The target is a STAS domain-containing protein from Micrococcales, and the sequence here may be a single domain of it. Its binding site is made of helices and loops, where hydrophobic side chains lie among serines, a histidine and several acidic residues.

Target sequence: MGARHASGGVRVARQGSLWVMWGDIDFSVTHSVRDQLAATLDGRAKTVDLSRVTFMDSSGLHLILMDVTMETRPRLVGTPDAVLDLLEMSGALELVELIDEIPPAEAPERAPRTRFEPPPIVG

Starting design, an 87-residue minibinder: MDFFEELEKILKEKIKPEYHKKIIEFAKELKEKAKKLNGDLSVEATKDGIIFFEIFAGKRPILFPVRPDEKLDERLKKLKKYLKKFQ

Predicted complex (target, then binder):
Amino acid sequence: MGARHASGGVRVARQGSLWVMWGDIDFSVTHSVRDQLAATLDGRAKTVDLSRVTFMDSSGLHLILMDVTMETRPRLVGTPDAVLDLLEMSGALELVELIDEIPPAEAPERAPRTRFEPPPIVG
Amino acid sequence: MDFFEELEKILKEKIKPEYHKKIIEFAKELKEKAKKLNGDLSVEATKDGIIFFEIFAGKRPILFPVRPDEKLDERLKKLKKYLKKFQ
Repeated sequence: MGARHASGGVRVARQGSLWVMWGDIDFSVTHSVRDQLAATLDGRAKTVDLSRVTFMDSSGLHLILMDVTMETRPRLVGTPDAVLDLLEMSGALELVELIDEIPPAEAPERAPRTRFEPPPIVG
Repeated sequence: MDFFEELEKILKEKIKPEYHKKIIEFAKELKEKAKKLNGDLSVEATKDGIIFFEIFAGKRPILFPVRPDEKLDERLKKLKKYLKKFQ
């Protein structure tokens, strides 16, 4: 069974900061997940992995723009041509940030401490 | 609440007055299109003033995001072109 069956889906990862979408993202999918996704919003920008999406309509667009503000744009990873066309036609391209890869999880900017590295300075 | 009442509330609370007329005129175009599609039109906005108009025609929602700033004329021209794609 492949990702190309009649529907698509959305999964939430990284405690809400990463949304993974696949397949056909239309009203039947978005309607069923809208409340769950809205509950993940906490004011931080989210990342949406679109790399496995095969189709998206305006209801999918509305989902990915759910948390947009003048200061915060969702980051879209692996955006397929069909979604790029939708973003461009609707004028939404300026409301998103297109990126190539999922950013690293929110981890310390420093490498894990080893025995020969000093501990970080706490200010 | 009636669609235009909700729009007027959003405009008064969140949008600089200089953009109101053009946004209202676009909303009227959307209302006419929604009627032709036997659908409904809704509006909401972010706390900082990005407006989302949405036409619901059966299970086919159509989203029109509007960012009301000095480029509003340019953005509305693009959205009107997009609106024409729906019959």

Every structure, and every gain or loss in binding, is a computational estimate rather than a measurement. Each variant is compared with its parent, the best design so far, and its substitutions carry forward only if it becomes the new parent. Residues belong to the binder unless marked as the target's.

## Variant 1

Problem: What does T46W+D48R+E54S+K78L do to the starting design?

Solution: Predicted affinity falls sharply, and the binder cannot be placed reliably. In the parent, loop residue Asp48 hydrogen-bonds to the backbone of target Met70, and Glu54 to target His62. Reversing the loop residue's charge and adding a bulky tryptophan nearby may disturb the fit.

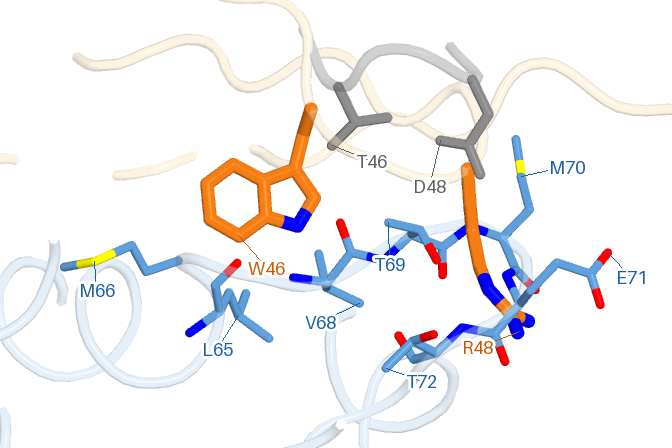
D48R and T46W near target Val68, Thr69 and Met70, overlaid on the parent's pose, with old side chains gray, new ones orange and target residues blue. Each close-up shows one of several predicted models, with close polar atoms joined by dashes; the text counts only contacts that most of the models share.

## Variant 2

Problem: How does E54L+P65L+K77Q fare?

Solution: Predicted binding is much weaker, with no dependable bound structure. Leucine cannot reproduce Glu54's hydrogen bond to target His62, and it may fit poorly where Pro65, in strand 3, meets target Ala92 and Leu95. Lys77 has no lasting contact to lose.

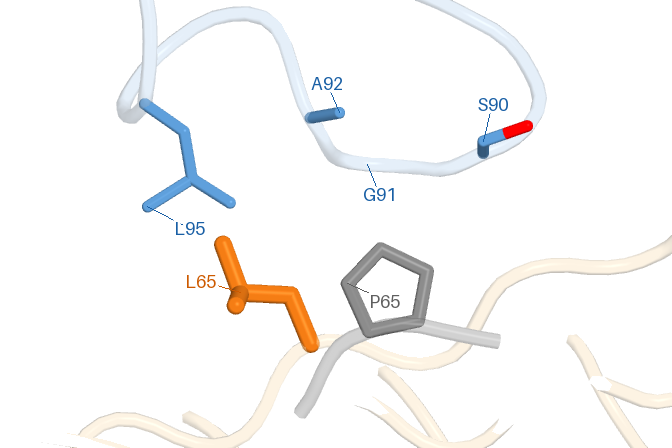
P65L beside target Ser90, Gly91, Ala92 and Leu95.

## Variant 3

Problem: What follows from I50R+F52L+I62L+R75K?

Solution: The variant is far less likely to bind, by the model, and its placement is uncertain. The parent's Ile50 and Phe52, in strand 2, cover target Leu65, Val68, Thr69 and Met70. A charged arginine and a smaller leucine plausibly suit this largely hydrophobic patch less well.

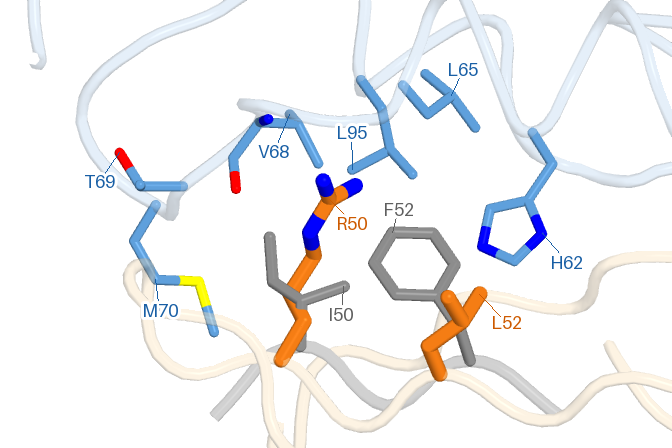
I50R and F52L near target Leu65, Val68 and Met70, overlaid on the parent's pose.

## Variant 4

Problem: Does E54K+I62K+R75P+K85H help or hurt?

Solution: Computed binding goes down steeply, leaving no clear complex. Glu54, the partner of target His62, reverses charge, and Arg75 can no longer form its salt bridge with target Glu94. Proline, lacking a backbone NH, may also distort helix 3.

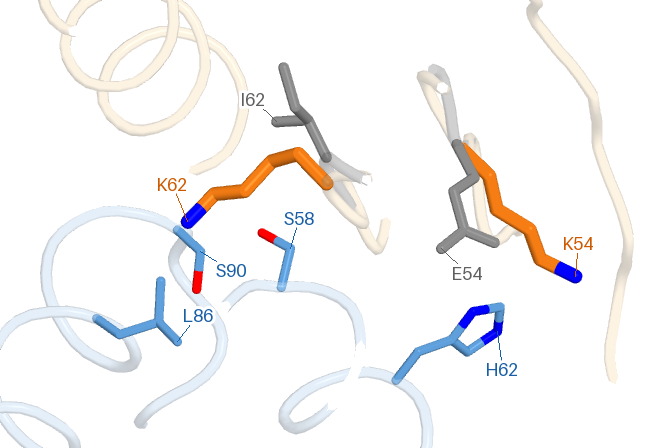
E54K and I62K near target Ser58 and His62, overlaid on the parent's pose.

## Variant 5

Problem: What is the effect of I50M+K59V+L63Y+R67L?

Solution: It is predicted to weaken binding greatly. Met50 only grazes the target, whereas Ile50 rests against target Val68, Thr69 and Met70, and Leu67 exchanges target Met70 for target Leu95. Tyr63 keeps the backbone hydrogen bond to target Ser58 but leaves target Leu61. A new contact between Phe56 and target Phe27 apparently cannot compensate.

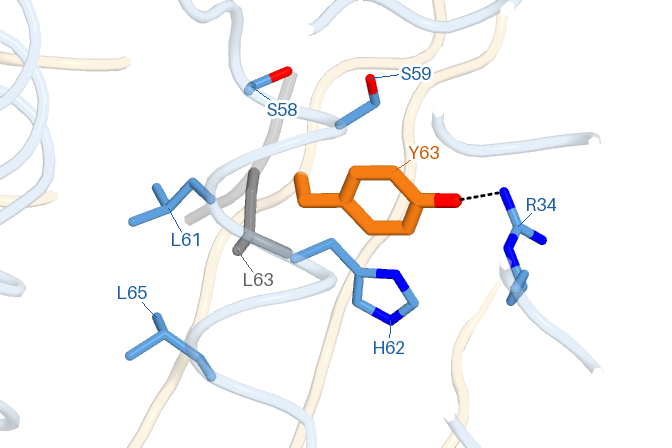
L63Y among target Ser58, Ser59, Leu61 and His62.

## Variant 6

Problem: How does D48E+E54N+P68K+R75P compare with the parent?

Solution: Predicted affinity falls a long way, and no trustworthy arrangement emerges. Proline again removes Arg75's charge pairing with target Glu94. Lengthening Asp48 and shortening Glu54 could also misalign their hydrogen bonds, which depend on reach.

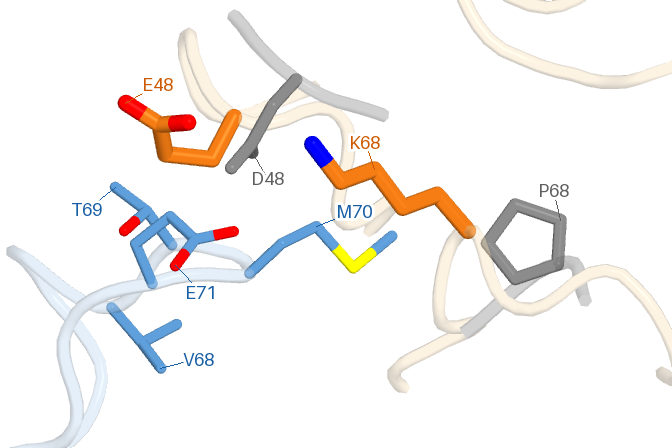
D48E and P68K near target Thr69 and Met70, overlaid on the parent's pose.

## Variant 7

Problem: What happens with E54I+P65T+P68I+K78Q?

Solution: Binding is much less likely, by the model, and the new contacts are unresolved. Isoleucine's side chain cannot hydrogen-bond to target His62, while Thr65 would bring a hydroxyl toward nonpolar target Ala92 and Leu95. Either could contribute.

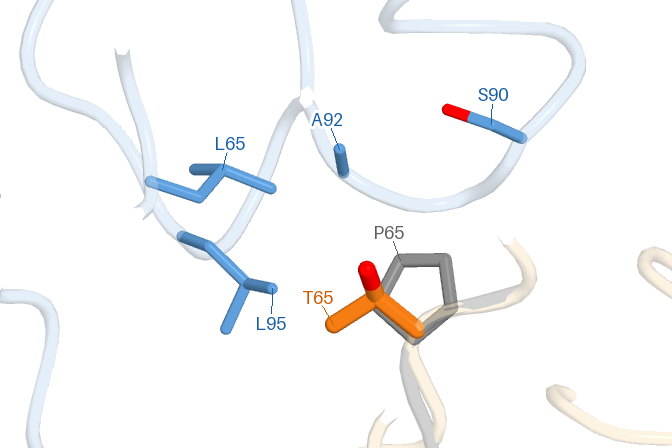
P65T near target Ala92 and Leu95, overlaid on the parent's pose.

## Variant 8

Problem: Which way does G49A+E54Q+K78L+Y82N move the prediction?

Solution: Computed binding goes down. Gln54 only brushes target His62. In helix 3, Asn82 hydrogen-bonds to the backbone of target Glu88 and Met89 but gives up tyrosine's bond to target Ser58. Leu63's backbone bond moves from target Ser58 to Ser90, and Pro61 leaves target Ser59, suggesting a looser hold on that target helix.

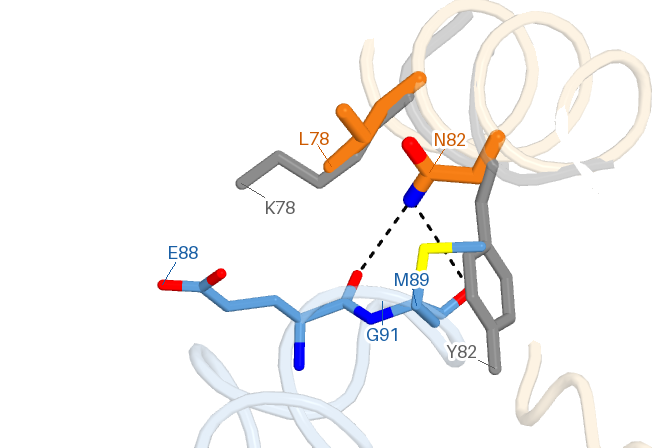
Y82N and K78L near target Glu88, Met89 and Gly91, with the parent overlaid on the new pose.

## Variant 9

Problem: What does E44A+R67L+R75L+Y82Q do?

Solution: Predicted binding is far weaker, without a settled binding position. The replaced side chains supply hydrogen bonds from Glu44 to target His62 and from Tyr82 to target Ser58, plus Arg75's salt bridge. Changing them together probably costs too much polar complementarity.

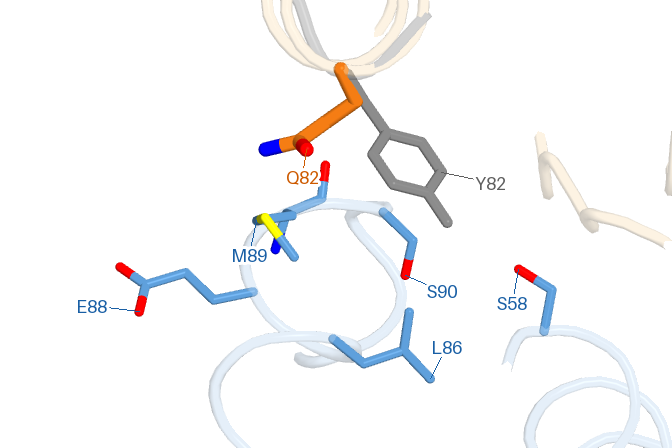
Y82Q near target Ser58, Met89 and Ser90, overlaid on the parent's pose.

## Variant 10

Problem: How does D2G+E54T+P65V fare?

Solution: Predicted affinity rises sharply, and this variant becomes the parent. Val65 forms a backbone-to-backbone hydrogen bond with target Ser90 and nestles against target Gly91 and Ala92. Valine has the backbone NH that proline lacks, a plausible advantage. Yet leucine and threonine have it too, so side-chain shape or the accompanying substitutions presumably separate this result from variants 2 and 7.

Leu63 also gains a backbone bond to target Ser90, and Arg67 a salt bridge with target Glu94. Meanwhile, Thr54 only skims target His62, Ile50 loses contact with target Val68 and Thr69, and Gly2 makes no steady contact. No substitution can be credited alone.

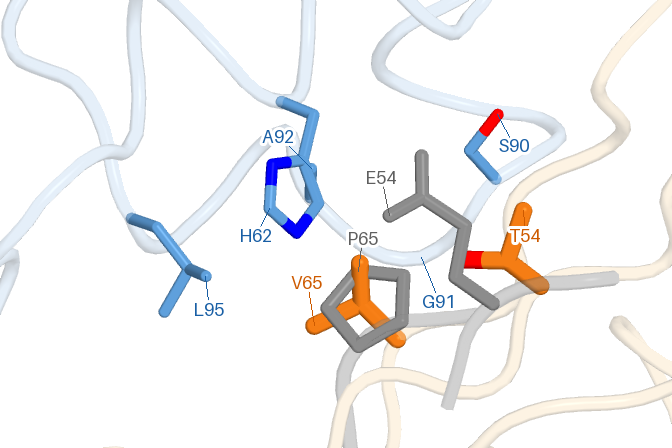
P65V and E54T with target His62, Ser90, Gly91 and Ala92.

## Variant 11

Problem: What does I50F+P61H+F64Q+R67V do to this parent?

Solution: It is predicted to weaken binding severely, and the complex is ill-defined. Valine cannot replace Arg67's salt bridge with target Glu94. Larger rings may also crowd the places where Ile50 meets target Met70 and Leu95, and Pro61 meets target Ser58 and Ser59.

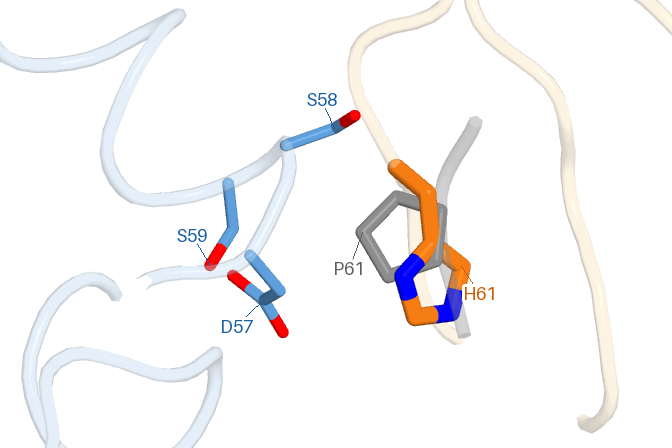
P61H near target Asp57, Ser58 and Ser59, overlaid on the parent's pose.

## Variant 12

Problem: What follows from F4W+K14L+T46S+K59W?

Solution: Predicted binding is stronger, making this the new parent. Loop residue Trp59 lies against target Phe27, an aromatic pairing where lysine had no steady contact. Arg60 gains a salt bridge with target Asp57, Phe52 reaches target Leu95, and Thr54 settles against target His62. These gains may outweigh Ser46's lighter touch on target Val68. Trp4 and Leu14, in helix 1, make no lasting target contact, so any contribution from them is unexplained.

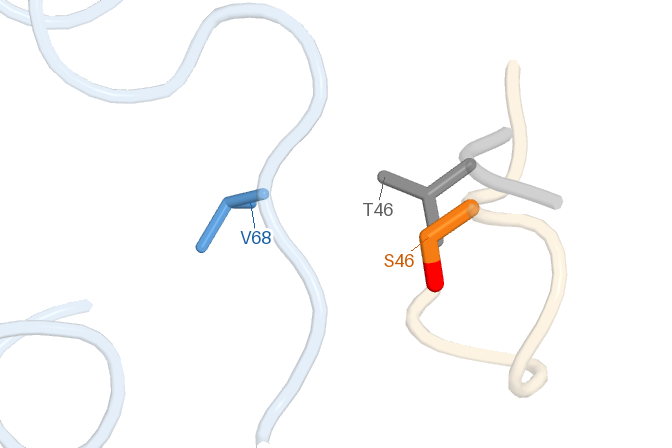
T46S beside target Val68.

## Variant 13

Problem: Does L63F+F64L+R75M+K85R help or hurt?

Solution: Computed binding goes far down. Phe63 touches more of the target than leucine does, including target His62 and Leu65, but Thr54 loses its hydrogen bond to that histidine as Glu44 gains one. Met75 forfeits the salt bridge with target Glu94, and Arg67 leaves target Met70. Extra contact at one position need not improve the whole interface.

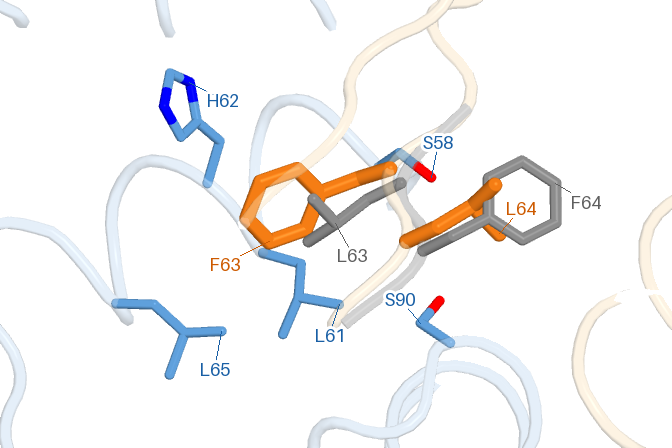
L63F and F64L with target Ser58, Leu61, His62 and Ser90.

## Variant 14

Problem: What is the effect of V65F+R67Y+K78N+Y82L?

Solution: The model makes binding far less likely and offers no reliable geometry. The substitutions remove the charges that pair Arg67 with target Glu94 and Lys78 with target Glu88. Phenylalanine may also be too large for Val65's place beside target Gly91 and Ala92.

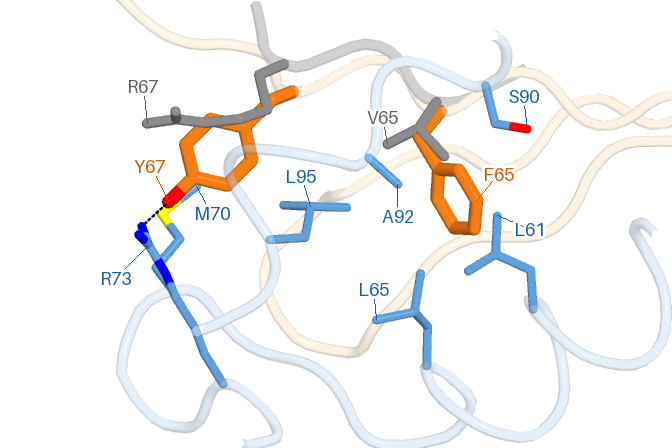
V65F and R67Y near target Met70, Ser90, Ala92 and Leu95.

## Variant 15

Problem: What happens with R75N+Y82F+K85L, all in helix 3?

Solution: Predicted affinity falls heavily. Phe82 preserves the contacts with target Met89 and Ser90, but Asn75 loses the salt bridge to target Glu94, and Leu85 scarcely reaches target Met89. Phe52 also leaves target Leu95 and Thr54 leaves target His62, suggesting that the disturbance spreads to the sheet.

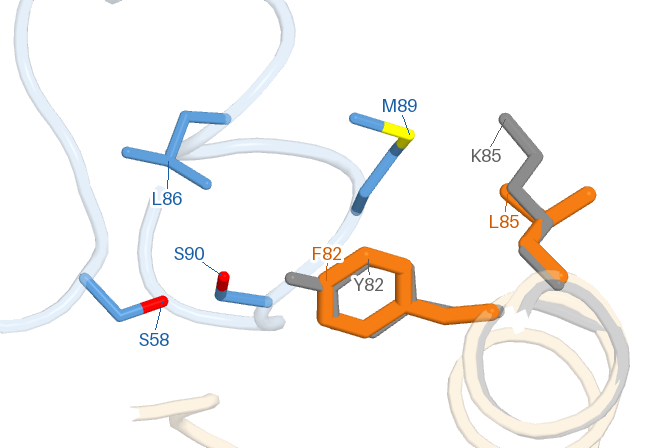
Y82F and K85L beside target Met89 and Ser90.

## Variant 16

Problem: How does D48Y+W59Y+K78T compare with the parent?

Solution: Predicted binding is much weaker, and the binder shifts. Tyr48 meets target Val68 and Leu95 instead of bonding to the backbone of target Met70. Tyr59 does not retain the contact with target Phe27, nor Thr78 the salt bridge with target Glu88. Ile50 and Phe52 lose hydrophobic contacts too, perhaps because of the shift.

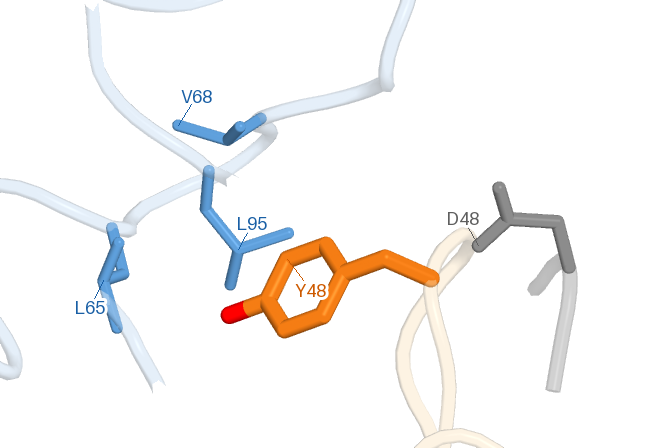
D48Y near target Leu65, Val68 and Leu95, with the parent overlaid on the new pose.

## Variant 17

Problem: Which way does D48H+R60L+P61S+L63E move the prediction?

Solution: Computed binding drops steeply, with no convincing placement. Leu60 cannot form a salt bridge with target Asp57, and Glu63 would set a charge against hydrophobic target Leu61. Burying an unpaired charge is generally costly and may matter here.

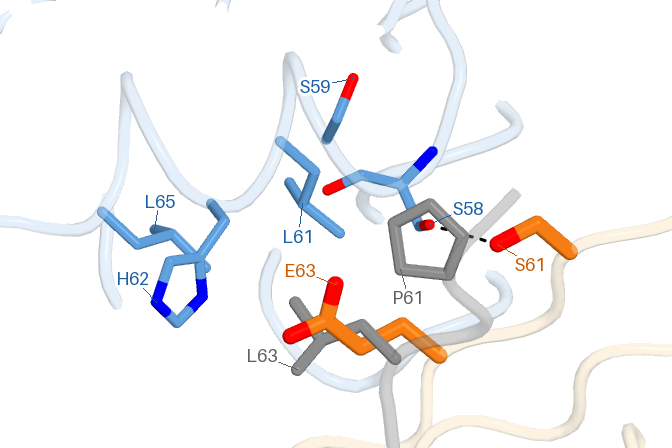
L63E and P61S near target Ser58, Ser59 and Leu61.

## Variant 18

Problem: What does S46T+V65L+R75Q+L79V do?

Solution: It is predicted to weaken binding greatly, leaving the orientation uncertain. Neutral Gln75 cannot keep the salt bridge with target Glu94, and Val79 may fall short of target Ser90. Leu65 retains a backbone NH but may fit less neatly than valine.

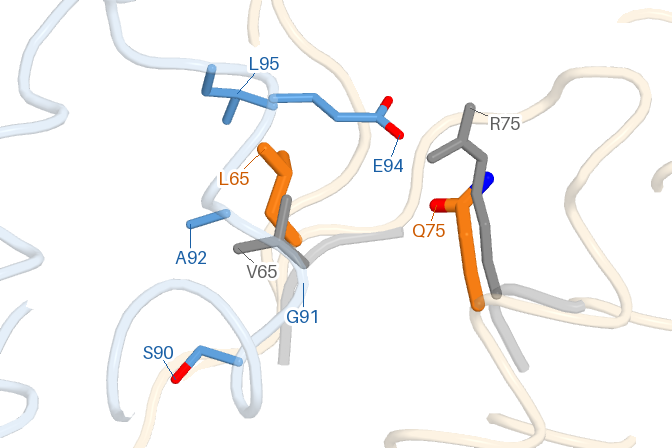
V65L and R75Q near target Ser90, Ala92 and Glu94, overlaid on the parent's pose.

## Variant 19

Problem: How does S46T+L63E+L79G+Y82T fare?

Solution: Predicted affinity falls sharply, and no dependable complex forms in the model. Glutamate again replaces the leucine facing target Leu61. Shrinking Leu79 and Tyr82 probably uncovers target Met89 and Ser90, and glycine may destabilize helix 3.

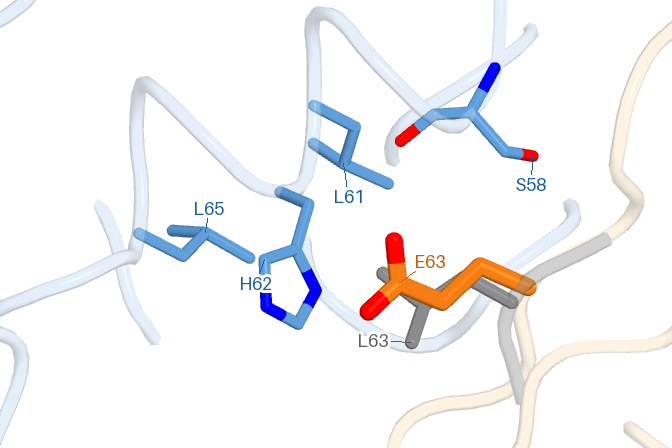
L63E near target Ser58, Leu61, His62 and Leu65.

## What the target wants

The best design is variant 12, which carries D2G+E54T+P65V together with F4W+K14L+T46S+K59W. Its predicted binding is far stronger than the starting design's, and its interface is modelled with confidence.

Final sequence: MGFWEELEKILKELIKPEYHKKIIEFAKELKEKAKKLNGDLSVEASKDGIIFFTIFAGWRPILFVVRPDEKLDERLKKLKKYLKKFQ

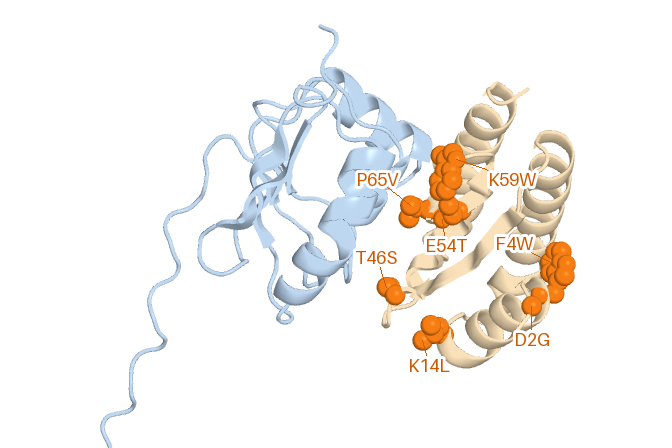
The final complex, with the target pale blue, the binder pale orange and side chains that differ from the start as orange spheres.

Because substitutions always come in groups, preferences at single positions are inferences. The predictions favor a sheet that combines backbone hydrogen bonds with hydrophobic side chains. Compact Val65 bonds to the backbone of target Ser90, while Leu63 bonds through its backbone to target Ser58 and covers target Leu61. Ile50 and Phe52 cover target Leu65, Val68, Met70 and Leu95. Around them, the favored design has short polar residues, Asp48 and Thr54, for the target's Met70 backbone and His62, and a large aromatic, Trp59, for target Phe27. Leu79, Tyr82 and Lys85 supply bulk over target Met89 and Ser90.

The predictions also favor positive partners for the target's acids: Arg60 for target Asp57, Lys78 for target Glu88, and Arg67 and Arg75 for target Glu94. They disfavor combinations that remove those charges, put charge or extra bulk at binder positions 50 and 63, enlarge Asp48 or Val65, or introduce proline or glycine into helix 3.